Scientist: The target is the ferrous iron transporter FeoA-like domain-containing protein from the FCB group.

Target sequence: MESNSKLPQQTMPLTKWIAGEEGVIEAIEGSNRLALRLREVGAVPGALVRILRTGCPVIIQVGTSRFCLRNVDAGCIRGRRAA

Starting minibinder: SSSLKLVKVKVKLNGKKFLLKALKSPSGSVIFEYNPDDDDDDDDDVNQGNLTEKDIDEVFEQLAKNFDKIWDIVKKAKAKEVSVDLPDSKAKKQ

A model of the two together, with the target as the first chain:
Amino acid sequence: MESNSKLPQQTMPLTKWIAGEEGVIEAIEGSNRLALRLREVGAVPGALVRILRTGCPVIIQVGTSRFCLRNVDAGCIRGRRAA
Amino acid sequence: SSSLKLVKVKVKLNGKKFLLKALKSPSGSVIFEYNPDDDDDDDDDVNQGNLTEKDIDEVFEQLAKNFDKIWDIVKKAKAKEVSVDLPDSKAKKQ
């Protein structure tokens, strides 16, 4: 793993990921109430997340929890895809 | 705790029963969550210990396909619990 990091993976909203992608949550922005609830269930910065379904709605896996959210809510979760 | 407007969503699909949590924000947004470690012992009519990952995949696929309807039902719910029958995900028109 080396020179391909000239343009490193950027932190992107989960809505920009495709199904099957995994990565790390880096920020949860927008609504503090959404961030608080995700934090209570372990969907915090540093947590691994996997996209199970894209579109409207978005389905994600965080740890043992699976979530189904509206696109606007998924867009508040930003992360970096794993290489 | 109901501090975040938690609604239990009992889902029936393919003859099996599932328990989801719907998390309602004060602004009216709803997020659906499933966690196999949920230990709601006072609801023994759900198949918690016998559900497969494929069963959960099907529930979430049907939830997604019927999302606007189910979302609206949960958003308008006044009770702590709702029951929803999802269409059979494996039914195909011949």

Every structure and binding outcome here is a computational prediction, not a measurement.

The first step mutates the binder with Tyr34Lys, Pro36Tyr and Ala64Met. Is binding stronger or weaker?

Colleague: Predicted to be far weaker, so the start remains the running best. Originally, binder Tyr34 pairs backbones with target Arg66, Pro36 touches target Thr64, and helical Ala64 rests against target Arg53 and Pro57. The variant cannot be placed reliably, so no single mutation can be blamed.

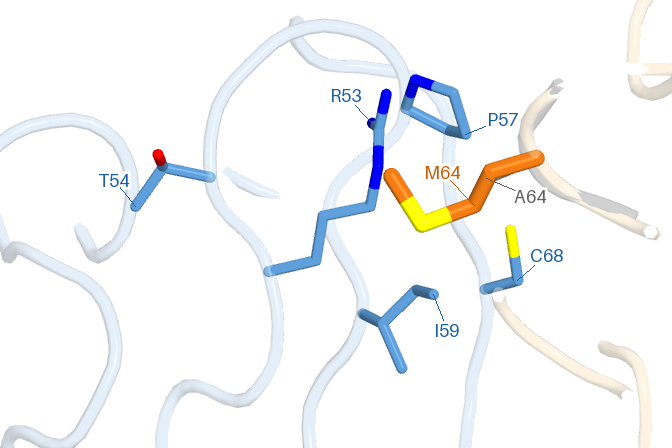
Ala64Met, overlaid on the earlier pose near target Arg53, Thr54, Pro57, Ile59 and Cys68, with the old side chain gray, the new orange and target residues blue. Only one of the repeated predictions is pictured each time, with dashes for its possible hydrogen bonds; some don't hold up in repeat predictions, and the text doesn't count them.

Scientist: Do Glu33His, Tyr34Phe and Phe60Met help, hurt or make no difference?

Colleague: They help in the prediction and become the running best. On the binder's pairing strand, His33 trades a salt bridge to target Arg37 for contact with target Val41, while Phe34 keeps the backbone bond. Helical Met60 retains target Ile59 and Arg66 but leaves Phe67 and Cys68. Histidine may suit the nonpolar valine, though the mutations share the credit.

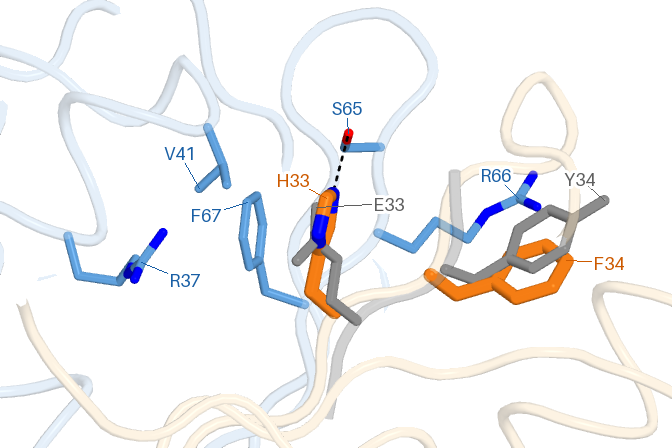
Glu33His and Tyr34Phe with target Arg37, Val41, Ser65, Arg66 and Phe67.

Scientist: Should Leu23Lys with Phe34Met enhance or reduce affinity?

Colleague: A large reduction is expected. Binder strand position 23 shifts from target Arg37 to Val41, and binder His33 loses its hydrogen bond to target Ser65. Met34 preserves the backbone pairing, so the cost may lie in losing the ring or putting a charge beside valine.

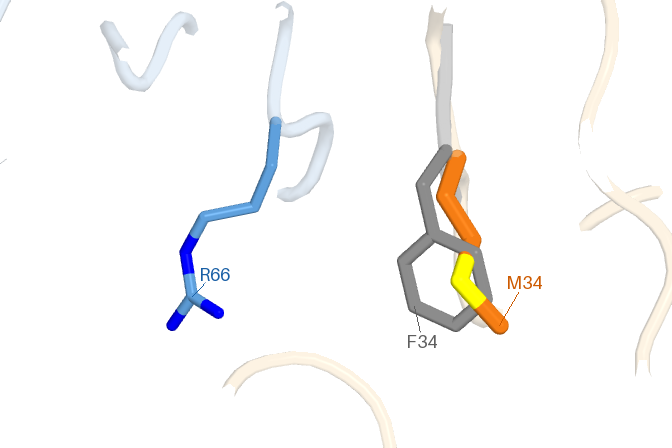
Phe34Met beside target Arg66.

Scientist: Do His33Asn and Glu53Lys make a better or worse binder?

Colleague: Neither; predicted binding is comparable, and the running best stands. Binder Asn33 keeps histidine's contacts and adds a hydrogen bond to the backbone of target Arg66. Helix position 53 loses its salt bridge to that arginine. The effects may cancel, or both may be small.

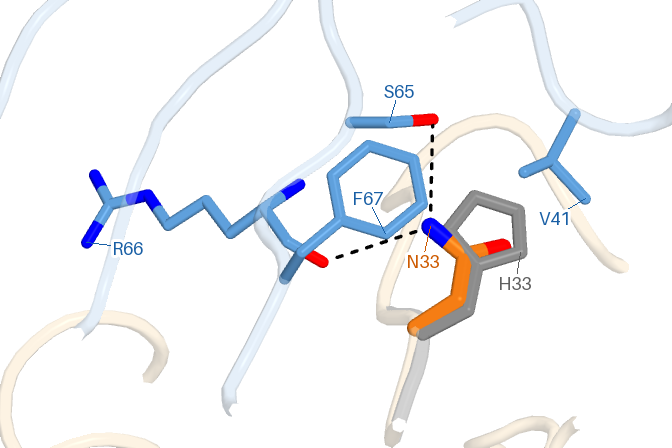
His33Asn with target Val41, Ser65, Arg66 and Phe67.

Scientist: Stronger or weaker with Glu53Lys and Ala64Ile?

Colleague: Weaker, as modelled. The same salt bridge goes, and binder Ile56 also loses target Arg66. Ile64 adds target Ile59 to alanine's contacts, yet its branched side chain may fit poorly where the helix lies close to the target.

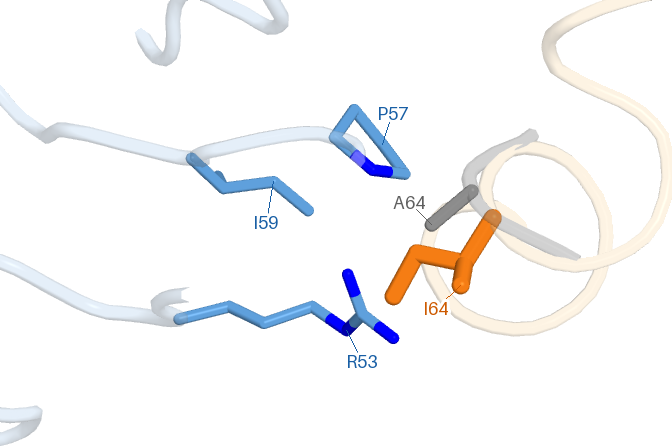
Ala64Ile with target Arg53, Pro57 and Ile59.

Scientist: How do you rate Pro26Ala with Met60Gln?

Colleague: They hurt predicted binding. Binder loop position 26 gives up a faint contact with target Arg33. Gln60 keeps target Ile59, reaches Leu52 and hydrogen-bonds to Arg66, but binder Glu53 loses its salt bridge. A polar amide may suit this partly hydrophobic spot less than methionine does.

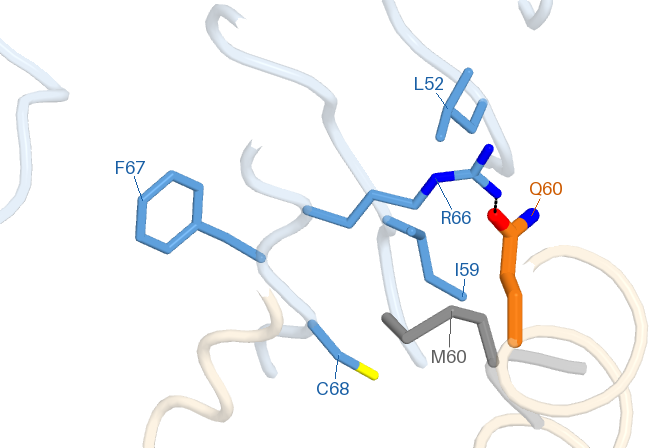
Met60Gln with target Leu52, Ile59, Arg66, Phe67 and Cys68.

Scientist: Are Ile31Asp and Asn35Gln affinity-enhancing or affinity-reducing?

Colleague: Expected to be reducing. Binder strand position 31 loses target Leu34 and Leu38 and, despite a new hydrogen bond to the backbone of target Arg70, brings negative charge close to target Asp73. The longer Gln35 loses the loop's hydrogen bonds to target Thr64 and Ser65. Either could be costly.

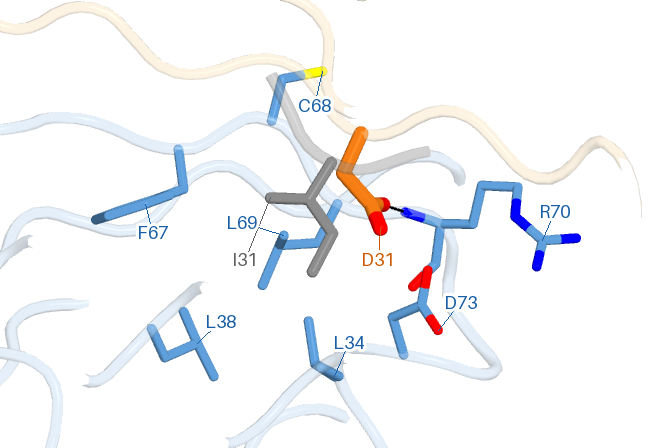
Ile31Asp with target Leu34, Leu38, Leu69, Arg70 and Asp73.

Scientist: Is the binder better or worse with Ser3Thr, Pro36Met and Ile56Phe?

Colleague: Far worse, by prediction. Binder position 3 has no stable contact either way, and Met36 gains a backbone hydrogen bond with target Thor64. On the helix, Ile56 lies against target Arg66, whereas Phe56 only grazes it, suggesting that a ring fits badly there.

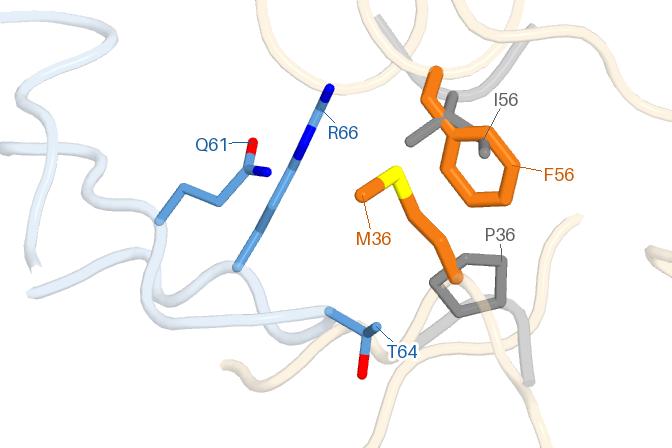
Pro36Met and Ile56Phe with target Gln61, Thr64 and Arg66.

Scientist: Pick the word for His33Glu, Ile56Tyr and Phe67Ile: stronger or weaker?

Colleague: Much weaker in the model. Binder Glu33 regains its salt bridge to target Arg37, but Tyr56 hardly reaches target Arg66. Helix position 67 keeps target Pro57 and Cys68 while losing Leu69 and Arg70. The thinner helix contact plausibly outweighs the recovered charge pair.

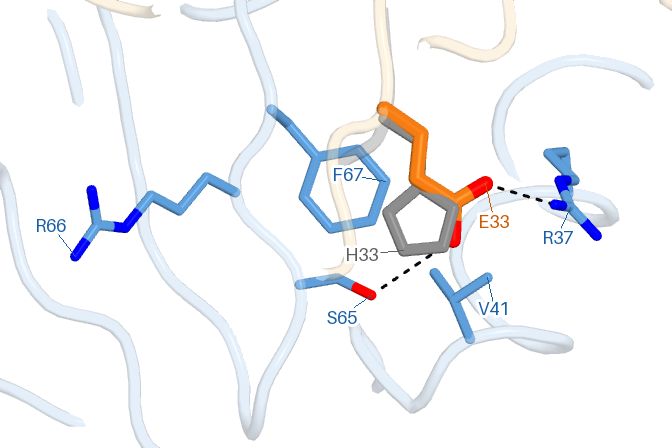
His33Glu with target Arg37, Val41, Ser65, Arg66 and Phe67.

Scientist: Rate Asp37Gly with Glu53Asn: helpful, harmful or neutral?

Colleague: Computed to be neutral, so neither is kept. Binder loop position 37 loses a glancing contact with target Thr64, and position 53 loses its bridge to target Arg66, while binder Leu23 gains target Val41. That bridge appears dispensable.

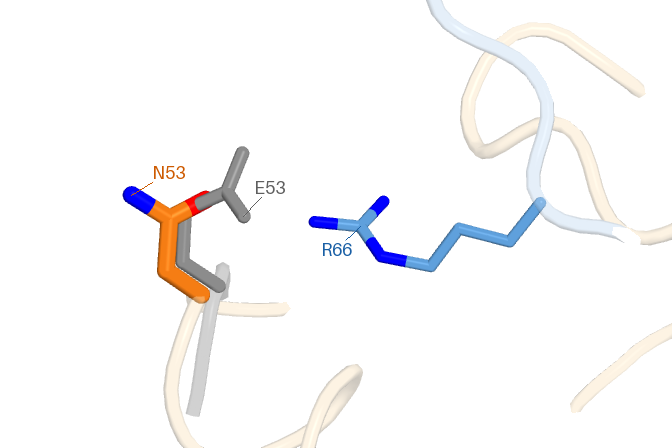
Glu53Asn beside target Arg66.

Scientist: Would Phe34Arg, Asn35Ser and Ala64Val raise or lower affinity?

Colleague: They are expected to lower it sharply. Binder Arg34 keeps the backbone bond but puts positive charge near target Arg66. Ser35 loses the hydrogen bonds to target Thr64 and Ser65, and binder Ile31 loses target Leu38. Val64 adds target Ile59, apparently without compensating.

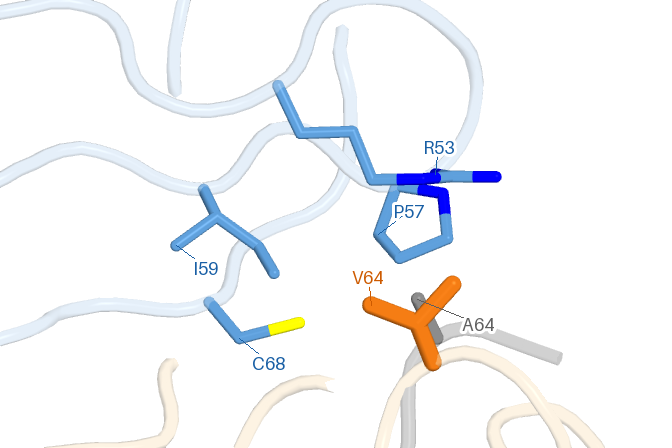
Ala64Val with target Arg53, Pro57, Ile59 and Cys68.

Scientist: Do Pro26Asp and Asn35Leu give a better or worse binder?

Colleague: A far worse one is predicted. Binder position 26 loses its light touch on target Arg33. Leu35 still meets target Ser65 but lacks asparagine's hydrogen bonds to it and Thr64, and binder His33 also stops bonding to that serine. This small polar network probably matters.

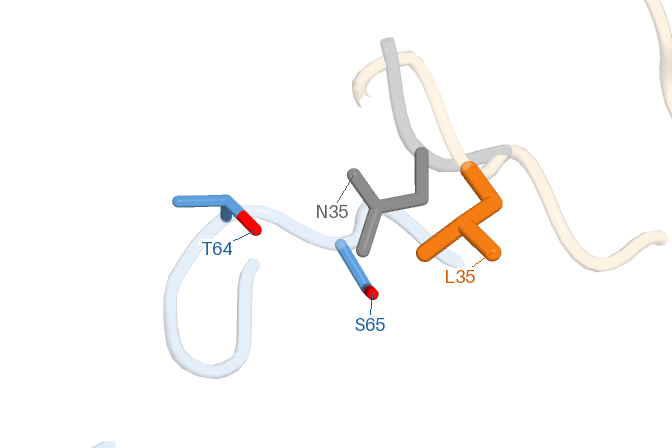
Asn35Leu with target Thr64 and Ser65.

Scientist: Is binding stronger or weaker after Phe32Met and Glu53Ala?

Colleague: Predicted to be weaker. Binder Met32 keeps the backbone bond with target Cys68, Ala53 cannot bridge to target Arg66, and binder Ser29 loses its hydrogen bond to target Asp73. Since other steps tolerate losing that bridge, suspicion falls on the missing ring, though it is not tested alone.

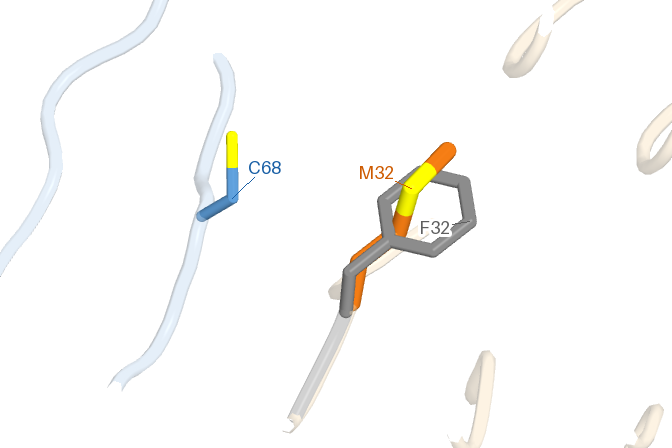
Phe32Met beside target Cys68.

Scientist: Do Lys12Leu and Trp71Ser help or hurt?

Colleague: They help predicted binding and join the running best. Binder strand position 12 has no lasting contact before or after, and helix position 71 gives up target Arg70. Elsewhere, binder Leu23 gains target Val41, Lys24 makes a backbone hydrogen bond to target Arg37, and Ser25 bonds to target Asp73. Binder Leu4 and Ile31 lose target Arg33 and Leu34, respectively. Removing the bulky tryptophan may let the binder settle differently, but either mutation could contribute.

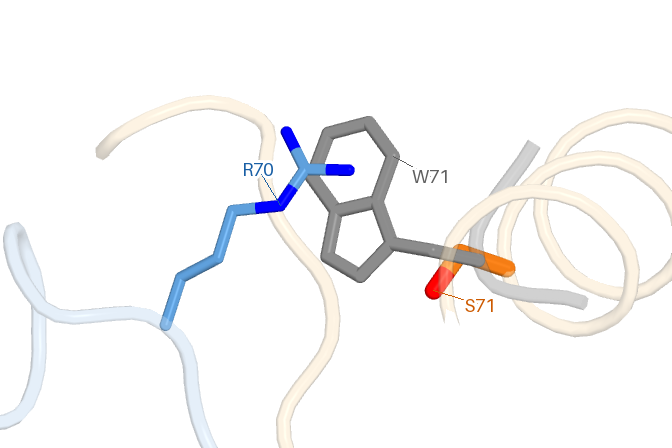
Trp71Ser beside target Arg70.

Scientist: Are Ser2Asn and Thr52Ser expected to enhance or reduce affinity?

Colleague: Expected to do neither, and they are not kept. Both are mild polar swaps in binder loops, with no persistent target contact before or after.

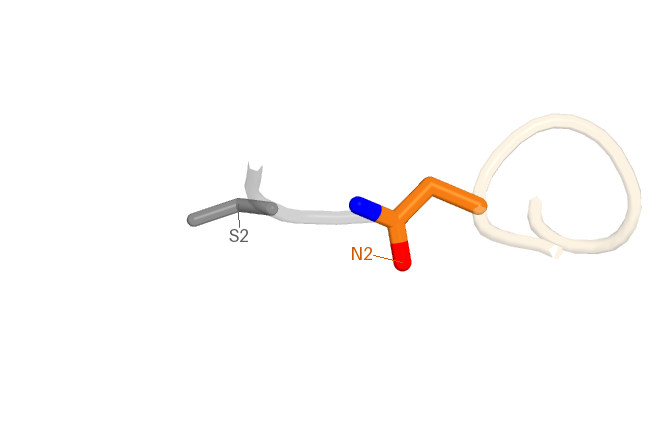
Ser2Asn, with the old binder overlaid on the new pose and no target residue near enough to draw.

Scientist: Better or worse with Leu4Val and Asn47Lys?

Colleague: Comparable in the prediction, so the running best stays. Shortening binder loop residue 4 removes a seemingly minor contact with target Glu40. Loop position 47 engages the target in neither form.

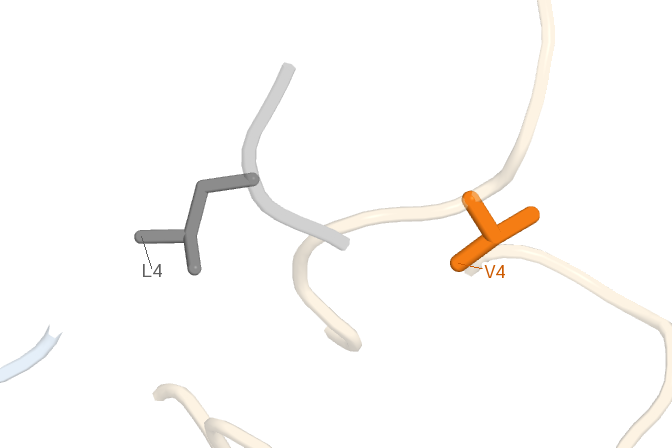
Leu4Val, with the old binder overlaid on the new pose and no target residue near enough to draw.

Scientist: Phe34His and Ile56Phe: stronger or weaker?

Colleague: Far weaker, as computed. Binder His34 retains the backbone bond with target Arg66, but Phe56 only brushes that residue. Binder Ser25, Pro26 and Ser27 also lose contacts with target Asp73, Leu34 and Val72, respectively. A ring at 56 again accompanies a large drop, though always alongside other mutations.

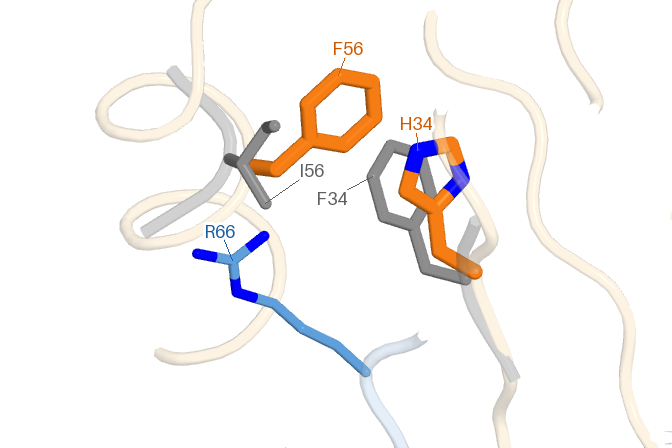
Phe34His and Ile56Phe beside target Arg66.

Scientist: How do His33Glu, Phe34Tyr and Ser71Trp rate?

Colleague: These reversions are predicted to hurt. Binder Glu33 loses target Val41 without recovering its salt bridge, and Tyr34 keeps the pairing. Trp71 regains target Arg70 and Ile31 regains target Leu34, but the contacts recently acquired by binder residues 23 to 25 vanish. That fits the idea that tryptophan holds the binder in a less favorable position.

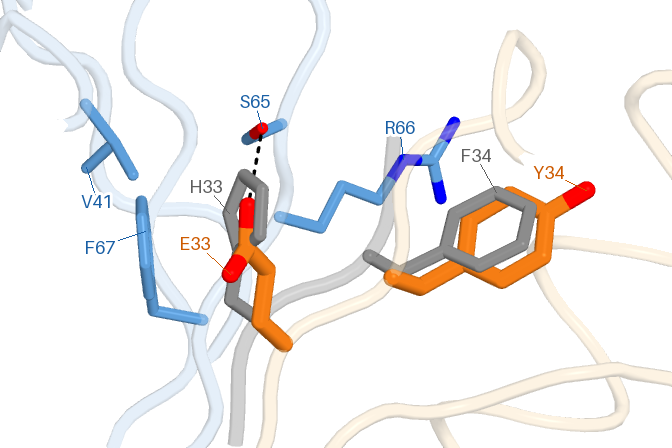
His33Glu and Phe34Tyr with target Val41, Ser65, Arg66 and Phe67.

Scientist: Do Leu23Ile and Asp57Leu enhance or reduce affinity?

Colleague: Neither effect is expected, and they are not carried forward. Binder Ile23 touches target Arg37 as well as Val41, while helix position 57 loses its salt bridge to target Arg66. The added contact may offset the loss, or that bridge may matter little.

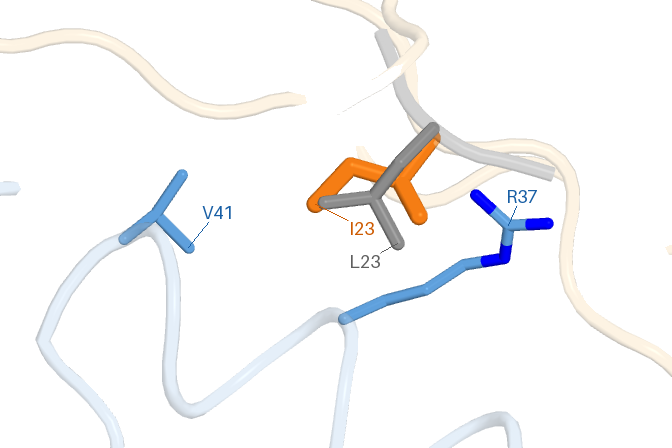
Leu23Ile with target Arg37 and Val41.

Scientist: Which design is best overall?

Colleague: The one carrying Lys12Leu, Glu33His, Tyr34Phe, Phe60Met and Trp71Ser. It is predicted to bind better than the start, with a confidently modelled interface.

Its sequence: SSSLKLVKVKVLLNGKKFLLKALKSPSGSVIFHFNPDDDDDDDDDVNQGNLTEKDIDEVMEQLAKNFDKISDIVKKAKAKEVSVDLPDSKAKKQ

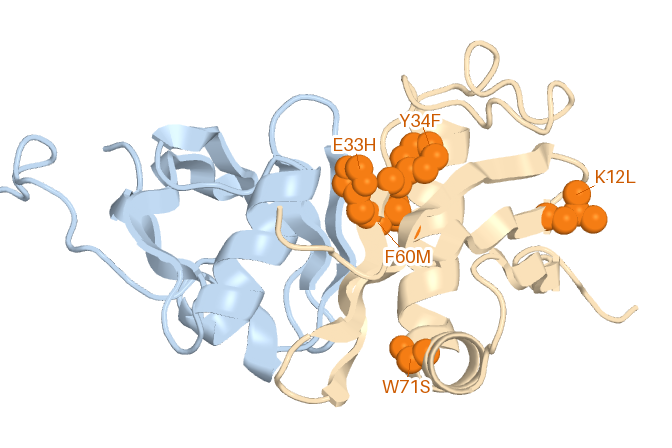
The whole final complex, with the target pale blue, the binder pale orange and side chains that differ from the start as orange spheres.

Scientist: What does this target want from a binder?

Colleague: The predictions favor a strand whose positions 32 and 34 pair backbones with target Cys68 and Arg66. Phenylalanine at both fares best, although those backbone bonds do not explain why. Around them, the favored binder has hydrophobic Ile31 against target Leu69, histidine or perhaps asparagine at 33 touching target Val41 and Phe67 and bonding to Ser65, and Asn35 bonding to target Thr64 and Ser65.

On the binder helix, they favor Ile56 and Met60 against target Arg66, a small alanine at 64, and Phe67 spanning target Pro57 and Cys68 through Arg70. Acidic helix residues pair with target Arg53, Arg66 and Arg70, though the bridge from either binder Glu53 or Asp57 can go without a clear predicted penalty. Serine at binder position 71, together with Leu12, accompanies added contacts from binder residues 23 to 25.

The predictions argue against giving the binder aromatic rings at 56, negative charge at 31, positive charge at 23 or 34, glutamine at 60, larger residues at 64, or replacements for Asn35. Every step combines mutations, so each of these preferences is an inference.